Student: The target is methylmalonyl-CoA epimerase: MITGLDHVAIAVKNLEETVRLYETVLGLKAERIEPFPPQKVKVAIFRLGETKIELISPMSPESTVARFLEKRGEGLHHIAIQVDNLEETLEILKAKGVKLVDEKPRLGVEGVKVAFIHPKSMSGVLVELCQKH
The starting minibinder is: GERTISRLARETVDYFERVLRASDVSEGEKRALMADMRESVAVAAEMAREALRRAGPGASPAERDRIEQDHLGPLQFLLRLFIIDL

Tutor: Every structure and binding outcome here comes from computation rather than experiment.

Student: The binder's Arg80, in helix 3, forms a salt bridge with target Glu128 and rests against His78 and Phe116. Does Arg80→Ala give the target a stronger partner?

Tutor: No, the prediction is an equivalent one, so the starting design remains the parent, the design each mutant is built on and compared with. Alanine loses the salt bridge but still touches His78 and Phe116, which suggests the charge pair is dispensable.

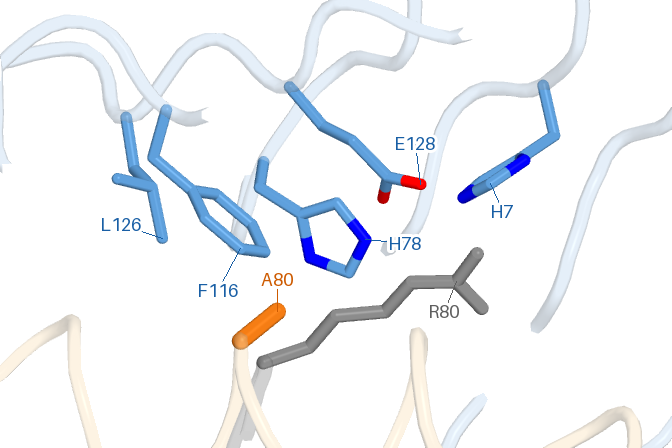
Arg80→Ala near target His78, Phe116 and Glu128, with the old side chain in gray, the new one in orange and target residues in blue. Throughout, dashed lines are the polar contacts of just the one model drawn; the text counts only contacts that most of the models share.

Student: Binder Leu33, in helix 2, only grazes target Arg67. Is Leu33→Phe likely to harm binding?

Tutor: Yes, it is predicted to be harmful, and leucine stays. The mutant has no reliable docked position. So light a contact doesn't explain that, though a bulkier ring might disturb the binder's own helix packing.

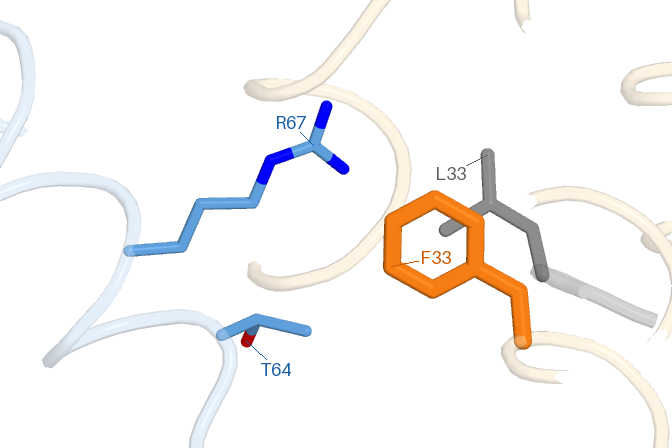
Leu33→Phe beside target Thr64 and Arg67.

Student: In helix 3, binder Leu81 lies against target Gln39 and Val41, and its backbone hydrogen-bonds to Thr64. Does Leu81→Gln hold the target more firmly than the parent does?

Tutor: No, less firmly in the model, so it is dropped. No convincing complex emerges. A polar amide is probably a poor substitute for leucine's nonpolar surface here.

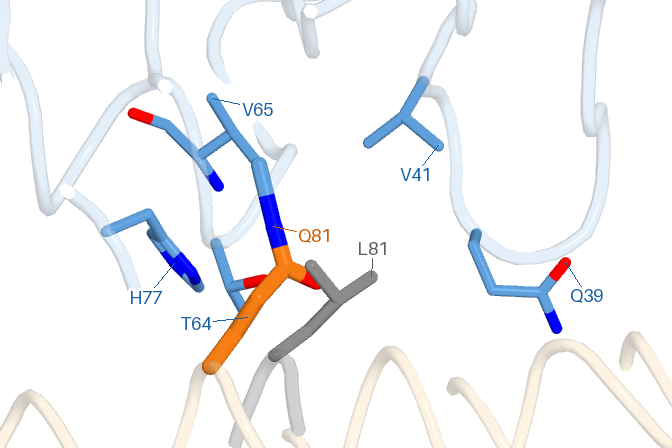
Leu81→Gln among target Gln39, Val41 and Thr64.

Student: Binder Gln76, also in helix 3, brushes target Arg106, Gly108 and nearby valines. Up, down or flat: binding after Gln76→Asp?

Tutor: Up, by a large predicted margin, and this mutant becomes the parent. Asp76 forms a salt bridge with target Arg106. Elsewhere, binder Asp36 and Ser40 gain hydrogen bonds to target Gln39, and binder Leu78 meets target Phe36. The gain may reflect both the charge pairing and this wider settling of the interface.

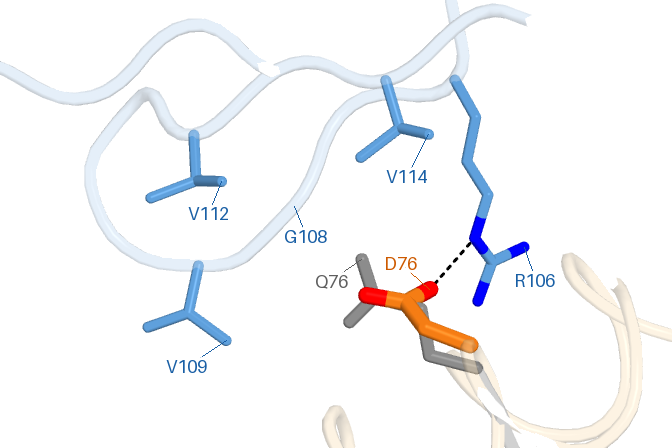
Gln76→Asp near target Arg106, Gly108 and Val109.

Student: Binder Ser40, in helix 2, touches target Pro38 and hydrogen-bonds to its backbone and to Gln39. Does Ser40→Val leave binding intact?

Tutor: No, it impairs predicted binding, so serine stays. Valine touches both residues but has no hydroxyl to bond with them, and binder Asp36 also loses its bond to Gln39. This target loop seems to favor a small polar partner.

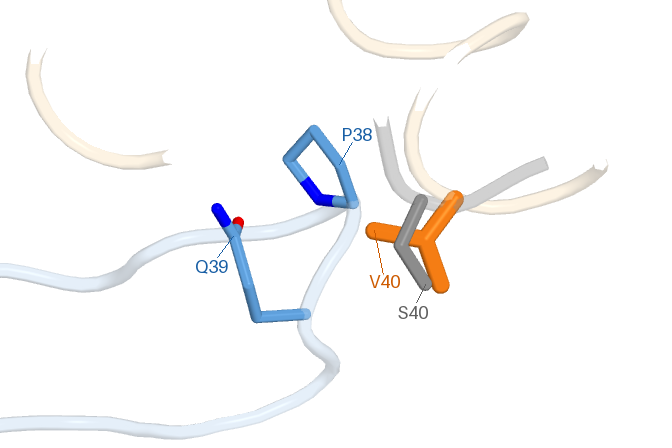
Ser40→Val beside target Pro38 and Gln39.

Student: In the current parent, binder Leu81 leans on target Gln39. Is the Leu81→His version a better binder?

Tutor: No, it is predicted to be a far poorer one and is discarded. As with glutamine, the mutant finds no dependable placement. Histidine's rigid, polar ring may suit this space in neither shape nor chemistry.

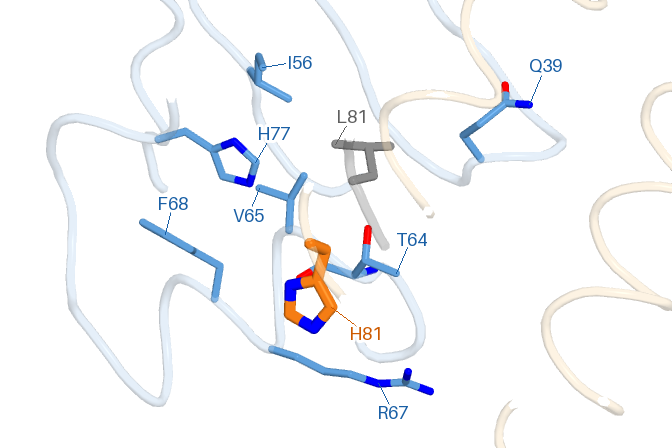
Leu81→His among target Gln39, Thr64, Phe68 and His77.

Student: Binder Leu78, in helix 3, nestles against target Phe36, Pro38 and Gln39. Does Leu78→Tyr give the target a stronger partner?

Tutor: No, a weaker one is expected, and we keep leucine. Of those contacts, tyrosine retains only Gln39, while binder Ser40 and Met47 lose packing against target Pro38 and Pro37, respectively. The larger ring probably keeps this loop from fitting closely.

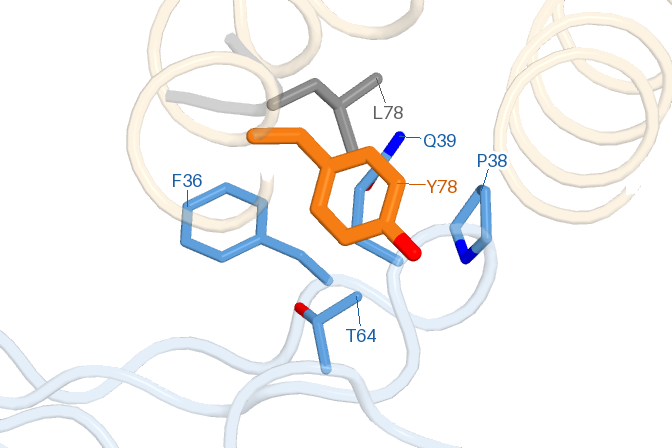
Leu78→Tyr near target Phe36, Pro38 and Gln39.

Student: Binder Arg80 still pairs with target Glu128 and contacts His78 and Phe116. Is Arg80→Asp likely to be harmful?

Tutor: Yes, likely very harmful to predicted binding, so arginine stays. No trustworthy bound arrangement appears. Since alanine is tolerated, losing the salt bridge is unlikely to be the cause. Placing a negative charge beside Glu128 is the more plausible problem.

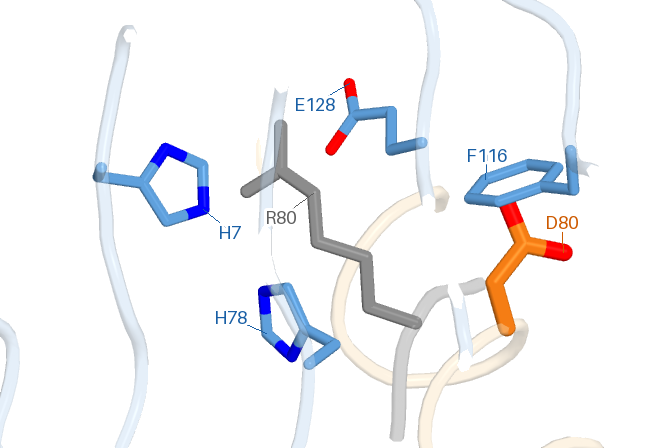
Arg80→Asp, laid onto the parent's pose, near target His78, Phe116 and Glu128.

Student: Back to binder Leu81, against target Gln39. Does Leu81→Thr hold the target more firmly?

Tutor: No, the modelled hold is less firm, and leucine remains. Threonine hydrogen-bonds to target Thr64 and touches Val65, but binder Asp36 and Ser40 lose their bonds to Gln39. Glutamine, histidine and threonine are all more polar than leucine and all fare worse, which points to a need for nonpolar packing that a new hydrogen bond doesn't meet.

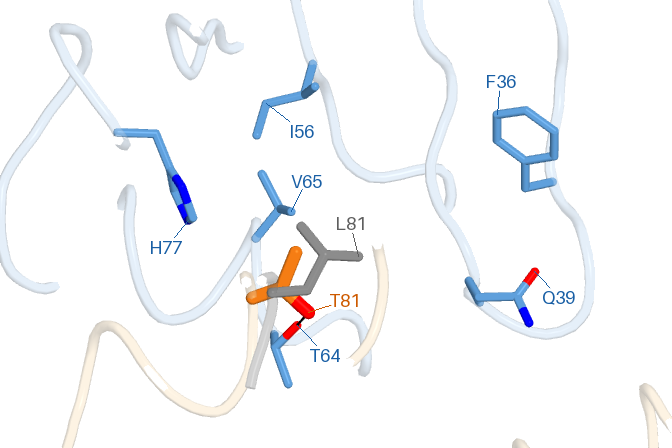
Leu81→Thr among target Gln39, Thr64 and Val65.

Student: Binder Asp85, at the end of helix 3, now makes only glancing contact with target Thr64, Arg67 and Phe68. Binding after Asp85→Leu: up, down or flat?

Tutor: Up, according to the prediction, making this the new parent. Leucine packs against all three residues. The aspartate's salt bridge to Arg67 in the starting design had already gone, so there is probably little to lose, and leucine can cover Phe68 and the nonpolar stem of Arg67.

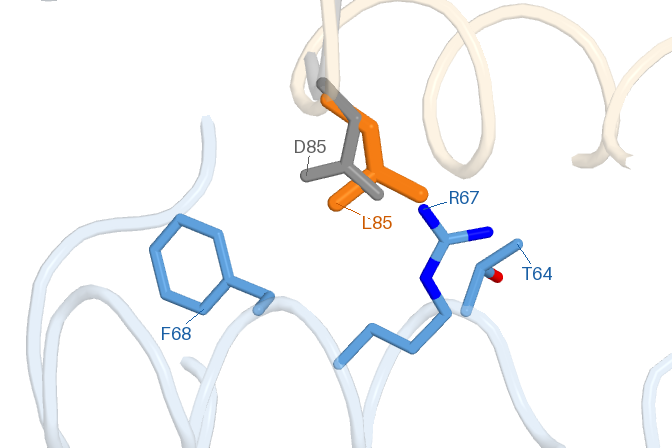
Asp85→Leu beside target Thr64, Arg67 and Phe68.

Student: Binder Phe82, in helix 3, contacts target Gln39 and Thr64. Does Phe82→Leu leave binding intact?

Tutor: No, computed binding suffers, so phenylalanine is retained. Leucine keeps Thr64 but loses Gln39, and binder Asp36 loses its hydrogen bond to that same glutamine. The ring's reach seems necessary to span both target residues.

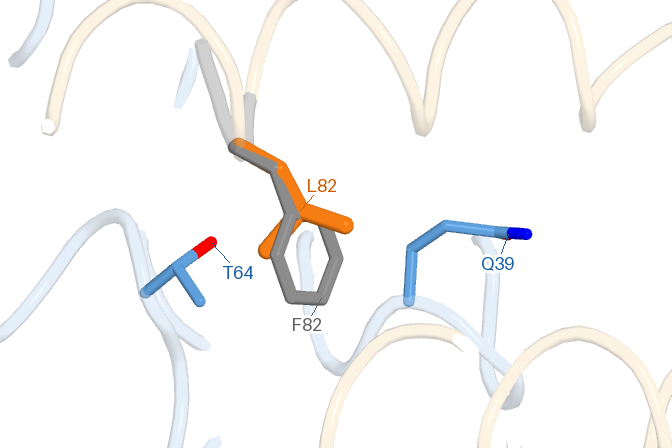
Phe82→Leu between target Gln39 and Thr64.

Student: Binder Glu11, in helix 1, has no consistent contact with the target. Is the Glu11→Gln version a better binder than the parent?

Tutor: No, they are predicted to be on par, and the parent is unchanged. Glutamine only skims target Leu107. At the rim of the interface, this charge appears to matter little.

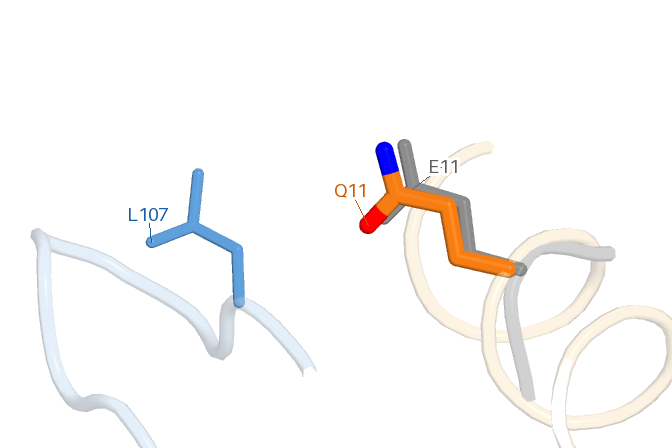
Glu11→Gln near target Leu107.

Student: Binder Arg18, also in helix 1, makes a salt bridge with target Asp102. Does Arg18→Gln give the target a stronger partner?

Tutor: No, an equivalent one in the model, so it isn't carried forward. Glutamine makes no lasting contact, but binder Tyr15 picks up a hydrogen bond to Asp102. That may compensate, or the salt bridge may simply contribute little.

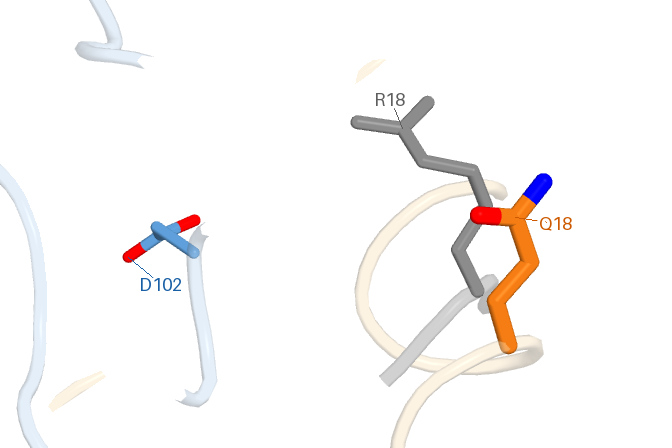
Arg18→Gln near target Asp102.

Student: Binder Pro74, within helix 3, sits against target Phe36. Is Pro74→Ser likely to harm binding?

Tutor: No, it is predicted to be highly beneficial, and the mutant becomes the parent. Serine still touches Phe36, so the local contact doesn't explain the gain. Binder Tyr15 hydrogen-bonds to target Asp102, binder Gln69 bonds to the backbone of target Glu110, and binder Leu72 meets target Gly108. Meanwhile, the binder's Arg18 and Asp76 lose their salt bridges. Proline lacks the backbone NH that helices use for hydrogen bonding, so removing it may let helix 3 settle into a better fit.

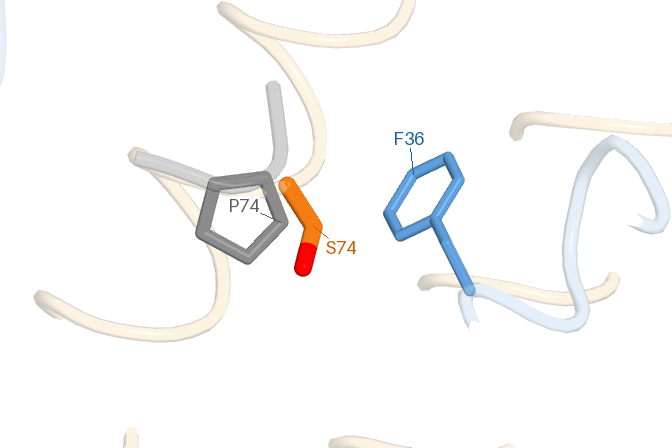
Pro74→Ser beside target Phe36.

Student: Binder Ile84, late in helix 3, tucks against target Phe68, His77 and Leu126. Does Ile84→His hold the target more firmly?

Tutor: No, much less firmly by prediction, so isoleucine stays. Histidine keeps those neighbors and even adds a hydrogen bond to the backbone of His77, but binder Leu85 loses contact with Phe68. Burying a polar ring in this largely hydrophobic pocket probably costs more than the bond returns.

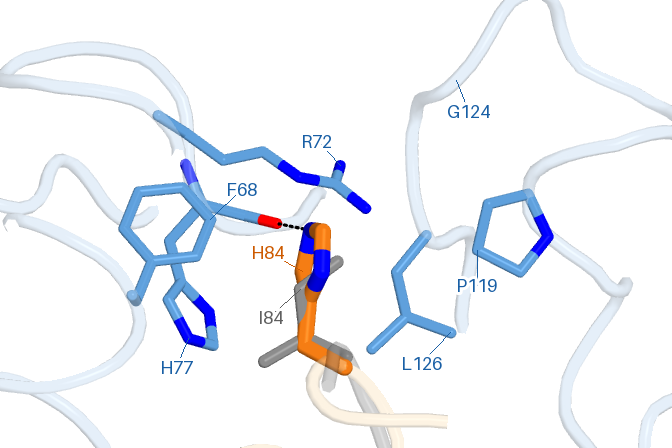
Ile84→His among target Phe68, His77 and Leu126.

Student: Next door, binder Ile83 packs against target Val101, Phe116 and Leu126. Up, down or flat after Ile83→Gln?

Tutor: Predicted binding goes sharply down, and the replacement is rejected. The mutant has no credible binding pose. Those three target side chains are all hydrophobic and would presumably offer an amide nothing to bond with.

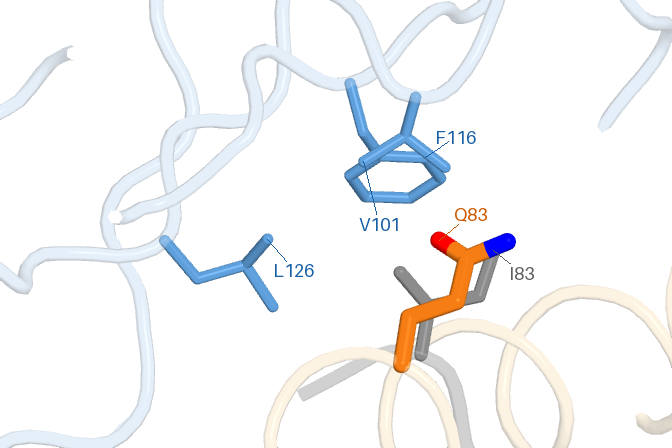
Ile83→Gln near target Val101, Phe116 and Leu126.

Student: Which design comes out best overall?

Tutor: The one carrying Gln76→Asp, Asp85→Leu and Pro74→Ser. It is predicted to bind far better than the starting design, with a confidently modelled interface. Its sequence is: GERTISRLARETVDYFERVLRASDVSEGEKRALMADMRESVAVAAEMAREALRRAGPGASPAERDRIEQDHLGSLDFLLRLFIILL

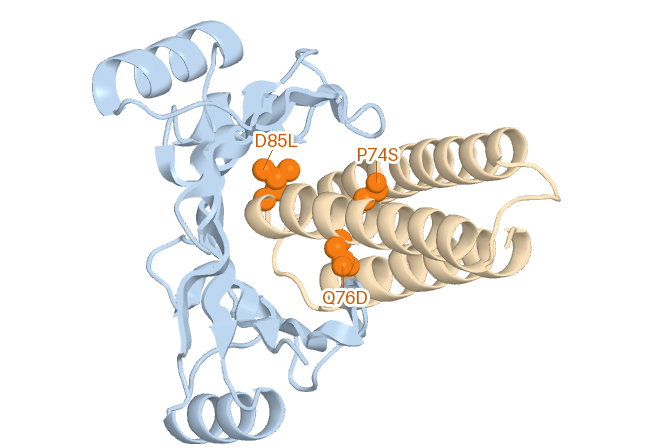
The final complex, with the target in pale blue, the binder in pale orange and the side chains that differ from the start as orange spheres.

Student: What does this target want from a binder?

Tutor: The predictions favor a hydrophobic face on helix 3. Binder Ile83 and Ile84 cover the target surface formed by Val101, Phe116, Leu126 and Phe68, and Leu85 extends that cover toward Arg67. Around target Phe36 and Gln39, leucine is preferred at binder positions 78 and 81, and phenylalanine at 82. Binder Phe77 and Leu79 also pack against the target, though neither is tested by replacement.

From helix 2, the target's Pro38 and Gln39 appear to want a small hydrogen-bonding side chain, as Ser40 provides. Serine is favored over proline at binder position 74, and aspartate over glutamine at 76, although Asp76's salt bridge is absent from the final model. The charges at binder positions 11, 18 and 80 can each be removed with little predicted effect.

The predictions argue against polar side chains at binder positions 81, 83 and 84, aromatic rings at 33 and 78, and a negative charge at 80, next to target Glu128.